Antibody design against a bacterial ferredoxin family protein

A leucine in a loop between two cysteines is the landmark of this site on a bacterial ferredoxin family protein. Both chains of the starting antibody Fv touch it, and nearby helices add arginines and a phenylalanine. All structures and binding effects here come from computer prediction, not laboratory measurement.

Target: MTARKVPRERIPWHPSVEIAKCTGCRVCYEFCQHGVYEWDETAGRPVVARPLNCLVGCSGCQPRCPAGAVSFPDVAEIAALIREIRRELTEGDQAANSRPNRRA

Starting design: VH: EVQLLESGGDLIQPGGSLRLSCAASGVTSDEYPLSWVRQAPGKGLEWVSIIYLLDDTYYADSVKGRFTISRDNSKNTLYLQMHSLRAEDTAVYYCARGDFPYGMEVWGKGTTVTVSS VL: DIVMTQSPSFLSASVGDRVTITCRASQGIFDDLAWYQQKPGKAPKLLIQAASTLQSGVPSRFSGSGSGTEFTLTISSLQPEDFATYYCQQYKNFRGTFGQGTKVEIK

Co-folded model of the target and the binder:
């Protein structure tokens, strides 16, 4: 029995785009190799269509936005959340392996 | 001060197995991507493997299927488990803090693996 | 797979010379390029990241330029301590691949 993986969906790591600052340059959409963005041709701006495709810890599109419109969560806060979830999963595994009479 | 220290390099026969360790201090190993990079004698740098915060792993084609990167965050330690070693795996192995989208700012001093009959 | 090609592989220059090293990517990498200096028996040292951003403590005679597929490291006035091998590295695709290196010797 191996340790369970941290579910990706519990980790809120993805870009946020401030539309008011966005200039429609397409750089973020063209840069990302994980398919996080789609391009809204009518609005001329990116859509964060698949936020869970973003590799946790990757913020490469942020410095490439010339308008400074792209932001990410604090990586230290995300790391702390990951540690908490790992403790939770480890404690769940330990409890599942406990002898039944310890609960009496 | 951030420090990385590799260990576990040895002389080993072709087909053998070896596990390298990289102890991190002054930084928590789970806040940054961590990489292995190797350098054969007299040759250039070759990226080997990287592990990301959720343990997503990537490997160079030359080692895929033979090497496994892992980490133990309770020990603040990165590992490289190597199997089916070949003469071309002979190198100094460095661990480095790989930070996408940034370059590798912190490197260890390296540990030497020699694969020879 | 992104291949990084450096040129020249080897150069010899005098103290005070302007030295230029070129790195070419097999496909566009934006500015996801780092330059490293490595002296014999030592680990590599990061000089420049993001193609042109000089790292703290790196002398201002070092500069980087380029984007897309062609990149240049320049040493404006070569010093004796700049004898080293220089590597470029792309990091666009999660596989931090390196160029083959450029060895710089001082005449």
């Amino acid at each position: 029995m191996t340790a369970r993986k941290v579910p990706r969906e519990r980790i809120p790591w993805h870009p946020s785009v401030e539309i008011a600052k966005c200039t429609g340059c397409r750089v973020c959409y063209e840069f990302c190799q994980h398919g996080v963005y789609e391009w809204d041709e009518t609005a001329g701006r990116p859509v964060v269509a698949r936020p869970l495709n973003c590799l946790v810890g990757c913020s490469g599109c942020q410095p490439r936005c010339p308008a400074g419109a792209v932001s990410f969560p604090d990586v230290a806060e995300i790391a702390a959340l990951i540690r908490e979830i790992r403790r939770e999963l480890t404690e769940g595994d330990q409890a599942a392996n406990s002898r039944p009479n310890r609960r009496a | 001060e951030v420090q990385l220290l590799e260990s576990g390099g040895d002389l080993i026969q072709p087909g053998g197995s070896l596990r390298l360790s990289c102890a991190a201090s002054g930084v928590t190993s789970d806040e940054y991507p961590l990489s292995w990079v190797r350098q054969a004698p007299g040759k250039g740098l070759e990226w080997v493997s990287i592990i990301y915060l959720l343990d997503d792993t990537y490997y160079a084609d030359s080692v895929k299927g033979r090497f496994t990167i892992s980490r133990d965050n309770s020990k603040n330690t990165l590992y490289l488990q190597m199997h089916s070693l070949r003469a071309e795996d002979t190198a100094v192995y460095y661990c480095a803090r790989g930070d996408f989208p940034y370059g590798m700012e912190v490197w260890g001093k390296g540990t030497t693996v020699t694969v020879s009959s | 797979d992104i291949v990084m090609t450096q040129s020249p592989s080897f150069l010899s220059a005098s103290v005070g010379d302007r030295v230029t090293i070129t790195c070419r990517a097999s496909q566009g990498i934006f500015d996801d390029l780092a330059w490293y200096q490595q002296k014999p028996g030592k680990a590599p040292k990061l000089l420049i990241q993001a193609a042109s951003t000089l790292q703290s403590g790196v002398p201002s005679r070092f500069s980087g330029s380029g984007s897309g597929t062609e990149f240049t490291l320049t040493i404006s006035s070569l010093q004796p301590e700049d004898f080293a091998t220089y590597y470029c590295q792309q990091y666009k695709n999660f596989r931090g691949t390196f160029g083959q290196g450029t060895k710089v010797e001082i005449k």

Residues are numbered sequentially along each chain. Each round alters the parent, the best design so far, and is compared with it.

Round 1. Heavy-chain D55 forms a salt bridge with target R86, and light-chain F94 packs against target H34 and L55. Do D55->G and F94->D make the antibody a weaker binder? Prediction: No, binding is about the same, and the parent stays. G55 loses the bridge, while D94 trades packing for a hydrogen bond to target H34, which may offset the losses.

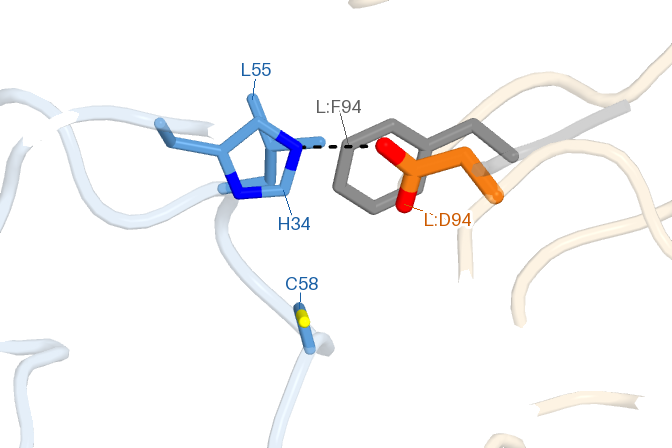
Light-chain F94->D near target H34, L55 and C58, with the old side chain gray, the new one orange and target residues blue. Here and below, any dashes link polar atoms that lie close in one sampled model; the discussion ignores those that don't recur across predictions.

Round 2. Heavy-chain L53 contacts target V56 and R86, and heavy-chain F100 rests on target C58. Explain what L53->W and F100->D do to binding. Prediction: They impair it greatly. No reliable pose emerges, so the idea that tryptophan crowds the site is only a guess.

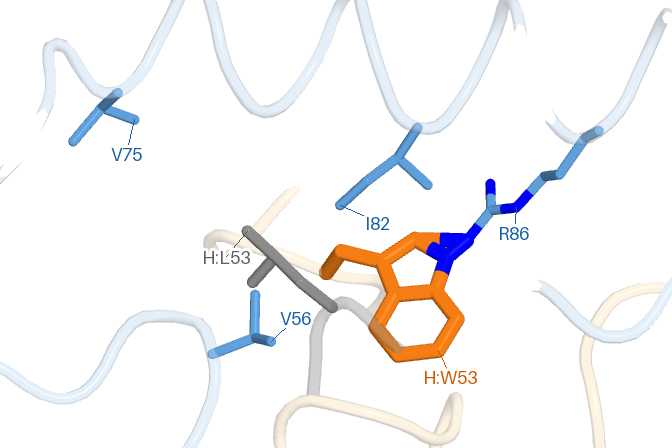
Heavy-chain L53->W with target V56, V75, I82 and R86.

Round 3. Heavy-chain T57 has no steady contact, and heavy-chain F100 lies against target C58. Can you tell how binding shifts, if at all, with T57->A and F100->K? Prediction: It shifts upward, and this becomes the parent. Neither new residue holds the target, but heavy-chain L53 gains a backbone-to-backbone hydrogen bond with target V56 and packing on G57. The benefit may be indirect, through a better-seated CDR-H2 loop.

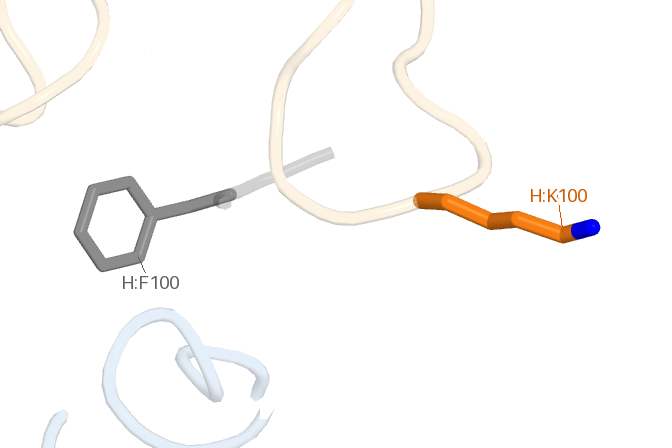
Heavy-chain F100->K, with the old binder laid onto the new pose and no target residue close enough to draw.

Round 4. Heavy-chain P33 grazes target G57. Light-chain F30 packs on target F31 and R64, light-chain K92 on target F31, and light-chain F94 on target H34. Evaluate P33->I, F30->Y, K92->R and F94->I: better binder, worse or equivalent? Prediction: Better, and all four carry forward. I33 packs on target G57, Y30 keeps the old contacts, and I94 adds target L55. R92 packs against and hydrogen-bonds to both target Q33 and F31, the latter through its backbone. Together these gains probably outweigh a lost hydrogen bond from heavy-chain T28 to target R83.

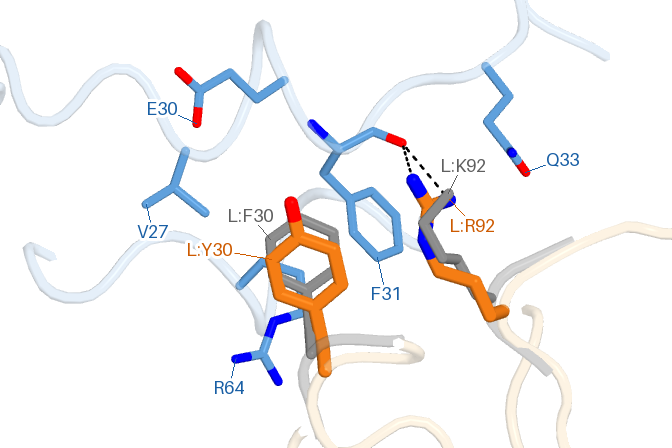
Light-chain K92->R and F30->Y with target F31, Q33 and R64.

Round 5. Heavy-chain I33 packs on target G57, and light-chain R92 bonds to target F31 and Q33. Do I33->P and R92->L weaken binding? Prediction: Yes, it is weaker. P33 only brushes the target, and L92 keeps packing on target F31, but its side chain cannot hydrogen-bond. Light-chain D31 also loses its salt bridge to target R64, suggesting a looser light-chain grip.

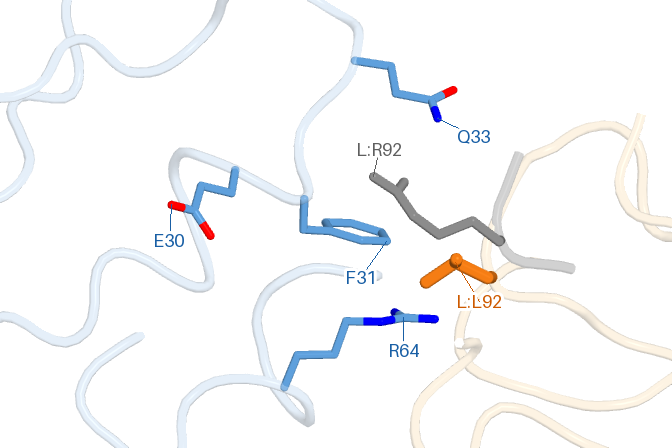
Light-chain R92->L with target F31, Q33 and R64.

Round 6. Heavy-chain T28 grazes target R83, heavy-chain E31 packs on target A76 and A79, and heavy-chain L53 holds target V56 and G57. Light-chain I94 meets target H34 and L55. Explain what T28->Y, E31->D, L53->F and I94->L do to binding. Prediction: They impair it severely. F53 reaches target V75 and I82 but loses the V56 backbone bond, and the other three make little or no contact. The larger ring may unseat its neighbors.

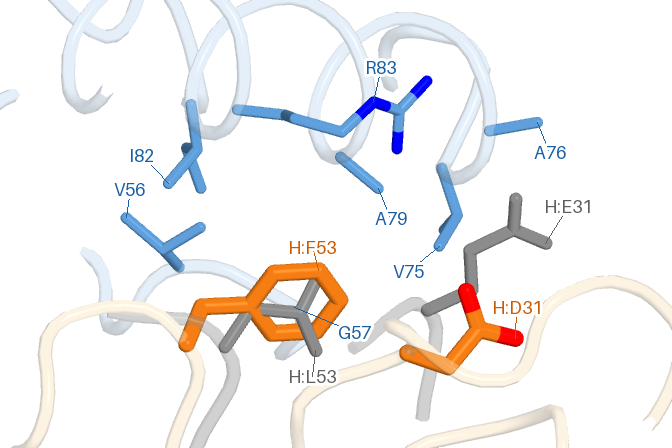
Heavy-chain L53->F and E31->D with target V56, V75, A79 and I82.

Round 7. Heavy-chain D30 pairs with target R83, and heavy-chain E31 rests on target A76 and A79. How does binding shift, if at all, with D30->E and E31->L? Prediction: It shifts downward. E30 keeps the salt bridge, but L31 packs only on target A79, and light-chain Y30 slips off target F31. Losing an acid near the target's arginines may contribute.

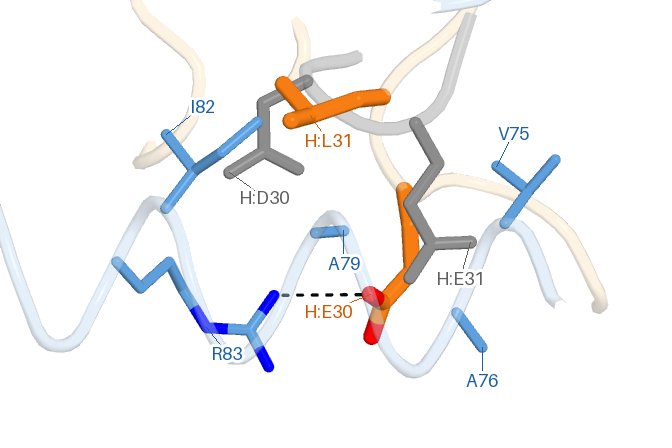
Heavy-chain E31->L and D30->E with target A76, A79 and R83.

Round 8. Heavy-chain I33 packs on target G57, and heavy-chain Y52 on target L55 and C58. Heavy-chain K100 skims target G57 and S59, and light-chain N93 skims target Q33. Evaluate I33->L, Y52->R, K100->E and N93->D: better, worse or equivalent? Prediction: A far worse binder. L33 and D93 make no steady contact, and E100 remains marginal. R52 keeps target L55 and bonds to the V56 backbone, but heavy-chain L53 loses its own bond there, suggesting a disturbed fit.

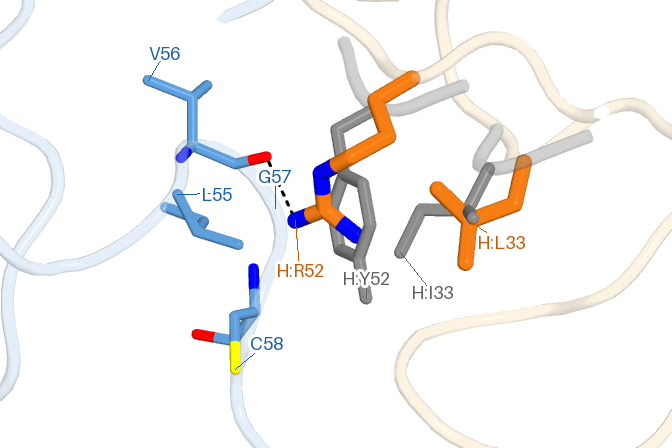
Heavy-chain Y52->R and I33->L with target L55, V56, G57 and C58.

Round 9. Heavy-chain D56 and Y58 pack on target L55, heavy-chain Y102 has no steady contact, and light-chain N93 grazes target Q33. Do D56->S, Y58->N, Y102->G and N93->L weaken binding? Prediction: Yes, greatly, with no trustworthy pose. Smaller side chains around target L55 may give it too little cover, but no contacts are available to check this.

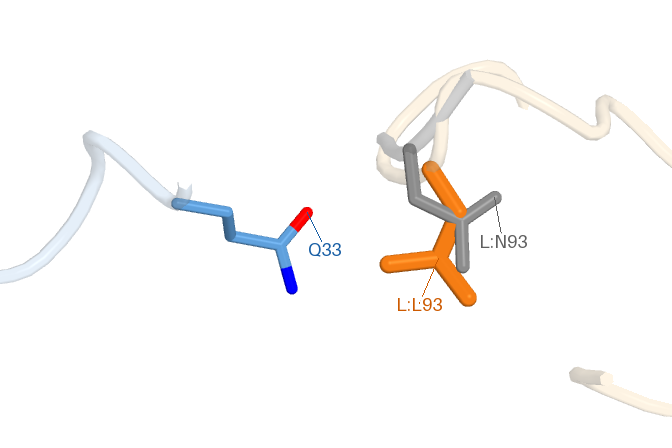
Light-chain N93->L near target Q33, with the variant laid onto the earlier design's pose.

Round 10. Heavy-chain I33 touches target G57, while heavy-chain A57 has no steady partner. Light-chain Y30 packs on target F31 and R64, and light-chain R92 bonds to target F31 and Q33. Explain what restoring the starting residues with I33->P, A57->T, Y30->F and R92->K does to binding. Prediction: It impairs binding sharply. P33 and T57 lack steady contacts, F30 loses target R64, and K92 makes only a backbone hydrogen bond with target Q33. Positive charge alone seems not to replace arginine's branched, hydrogen-bonding tip.

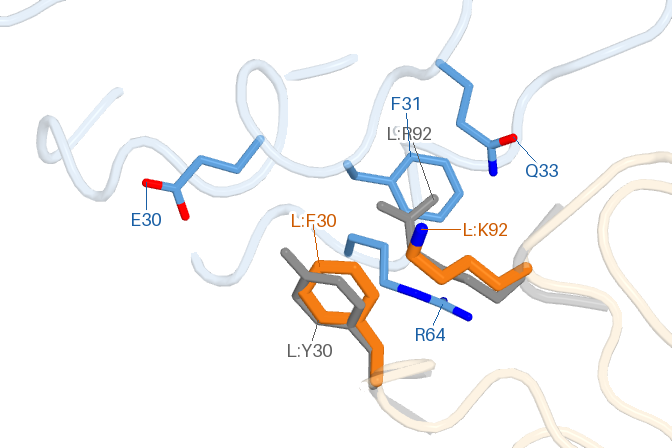
Light-chain R92->K and Y30->F with target F31, Q33 and R64.

Round 11. Heavy-chain E31 meets target A76 and A79, heavy-chain L54 nestles among target V6, R8, I11, V56 and I82, and heavy-chain Y58 covers target L55. Light-chain Y30 touches target F31 and R64. How does binding shift with E31->I, L54->I, Y58->D and Y30->E? Prediction: Steeply downward. I54 keeps its partners, but the pose moves, I31 lands on target I82, R83 and R86, and salt bridges to target R83 and R64 break. D58 and E30 make little or no contact, so acids appear to be poor substitutes for these rings.

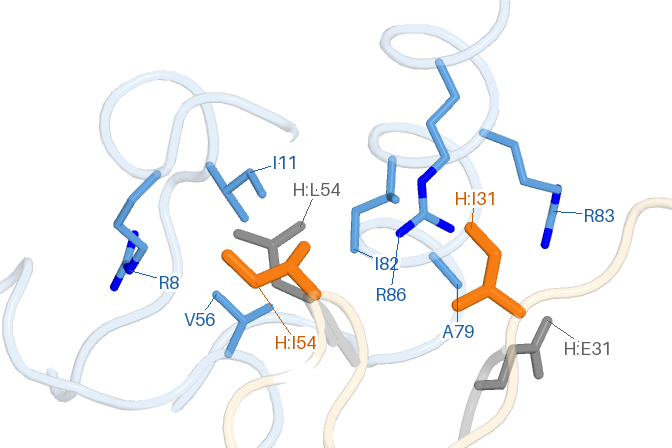
Heavy-chain L54->I and E31->I with target I11, V56, I82 and R83.

Round 12. Heavy-chain Y52 and L53 grip target L55 through C58, heavy-chain D55 pairs with target R86, and light-chain D32 packs on target F31. Evaluate Y52->K, L53->V, D55->S and D32->Q: better, worse or equivalent? Prediction: Far worse, with no dependable pose. Three changes in CDR-H2 may disrupt its fit, though the cause remains uncertain.

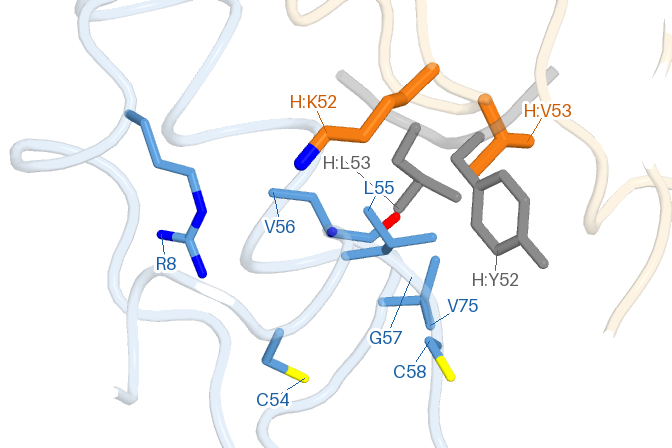
Heavy-chain L53->V and Y52->K with target L55, V56, G57 and C58.

Round 13. Heavy-chain D30 bridges to target R83, and heavy-chain L54 fills the largely nonpolar patch around target I11. Do D30->S and L54->P weaken binding? Prediction: Yes, by a wide margin. S30 loses the bridge, P54 loses target R8 and V56, and heavy-chain L53 loses its backbone bond. Proline, short and rigid, may both underfill the patch and distort the loop.

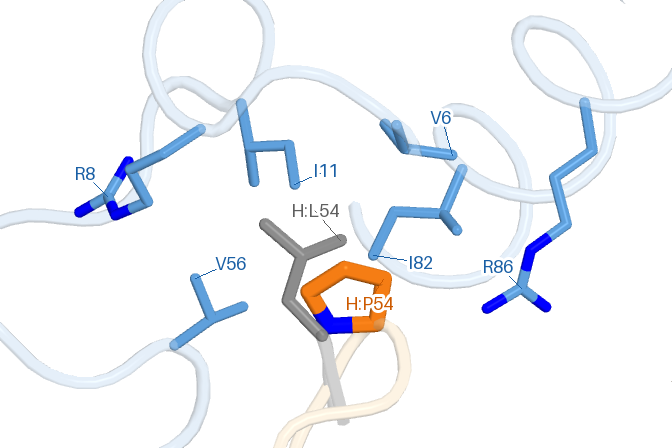
Heavy-chain L54->P with target V6, R8, I11, V56 and I82.

Round 14. Heavy-chain E31 lies on target A76 and A79, and light-chain R92 bonds to target F31 and Q33. Explain what E31->Y and R92->V do to binding. Prediction: They impair it. Y31 packs only on target A79, and V92 only on target F31. The missing hydrogen bonds are a plausible cause, though either change could be responsible.

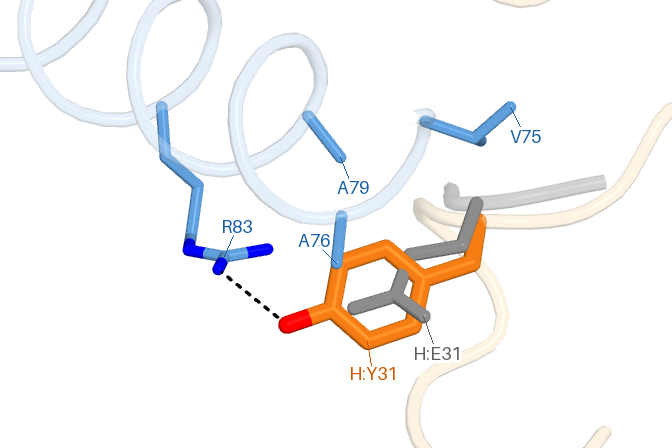
Heavy-chain E31->Y with target A76, A79 and R83.

Round 15. In the heavy chain, Y52 packs on target L55 and C58, D55 pairs with target R86, Y58 touches target L55, and Y102 has no steady contact. How does binding shift with Y52->E, D55->N, Y58->R and Y102->H? Prediction: Far downward. E52 and N55 barely reach their partners, R58 and H102 hold nothing, and the backbone bond to target V56 disappears. Nonpolar target L55 probably suits rings better than these charged replacements.

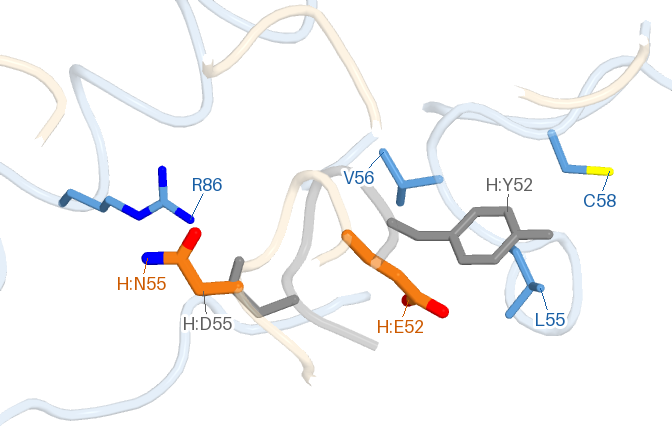
Heavy-chain Y52->E and D55->N with target L55, C58 and R86.

Round 16. Heavy-chain I33 packs on target G57, heavy-chain Y52 on target L55 and C58, and heavy-chain P101 skims target S59 and G60. Light-chain R92 bonds to target F31 and Q33. Evaluate I33->T, Y52->W, P101->N and R92->T: better, worse or equivalent? Prediction: Worse. W52 adds target G57, but T33, N101 and T92 make little or no contact, and the backbone bond to target V56 is lost. The extra packing apparently cannot compensate.

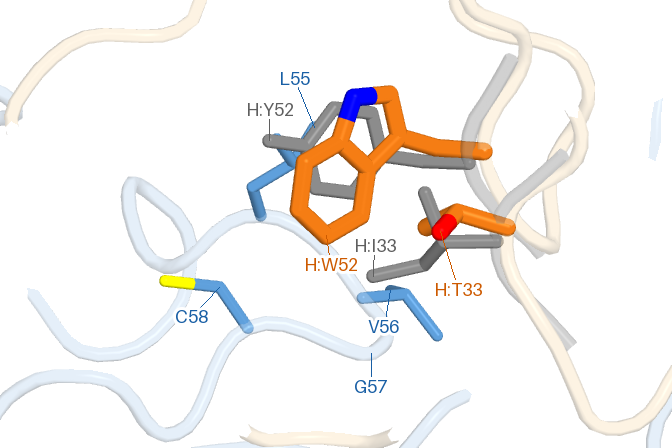
Heavy-chain Y52->W and I33->T with target L55, G57 and C58.

Round 17. Heavy-chain Y58 packs on target L55, and heavy-chain E105 has no steady contact. Do Y58->F and E105->D weaken binding? Prediction: No, they strengthen it, and both are kept. F58 still covers target L55, suggesting the hydroxyl is dispensable, and D105 has no steady partner. Light-chain N93 gains a hydrogen bond to target Q33, while heavy-chain E31 loses target A79. These contacts do not clearly explain the gain.

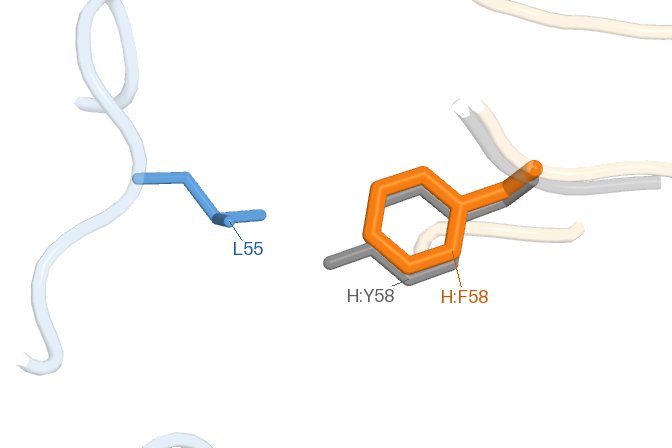
Heavy-chain Y58->F beside target L55.

The best design combines rounds 3, 4 and 17. It is predicted, with a confident interface, to bind far better than the start.

Final design: VH: EVQLLESGGDLIQPGGSLRLSCAASGVTSDEYILSWVRQAPGKGLEWVSIIYLLDDAFYADSVKGRFTISRDNSKNTLYLQMHSLRAEDTAVYYCARGDKPYGMDVWGKGTTVTVSS VL: DIVMTQSPSFLSASVGDRVTITCRASQGIYDDLAWYQQKPGKAPKLLIQAASTLQSGVPSRFSGSGSGTEFTLTISSLQPEDFATYYCQQYRNIRGTFGQGTKVEIK

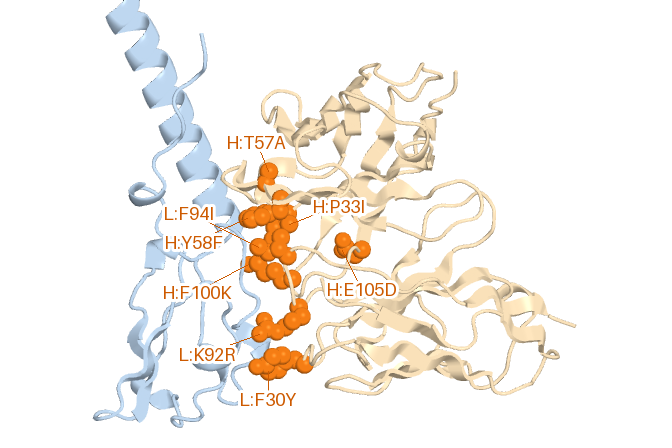
The final complex, with the target pale blue, the binder pale orange and side chains that differ from the start as orange spheres.

The predictions favor a close fit around the target's L55 to G60 loop. In the heavy chain, that means aromatic rings at 52 and 58, isoleucine at 33, and leucine at 53 with its backbone bonded to target V56. Heavy-chain L54 fills the neighboring nonpolar patch, and heavy-chain Y102 hydrogen-bonds to target S59 and G60 in the final model. In the light chain, they favor R92 and N93 for hydrogen bonds around target Q33, Y30 against target F31, and I94 against target H34 and L55. Acids at heavy-chain 30 and 55 and light-chain 31 pair with target R83, R86 and R64, respectively, though the R86 bridge appears expendable.

The predictions disfavor large rings at heavy-chain 53, proline at heavy-chain 54, charges at heavy-chain 52 or 58, and replacing heavy-chain E31 or light-chain R92. Because every round combines changes, these preferences remain inferences.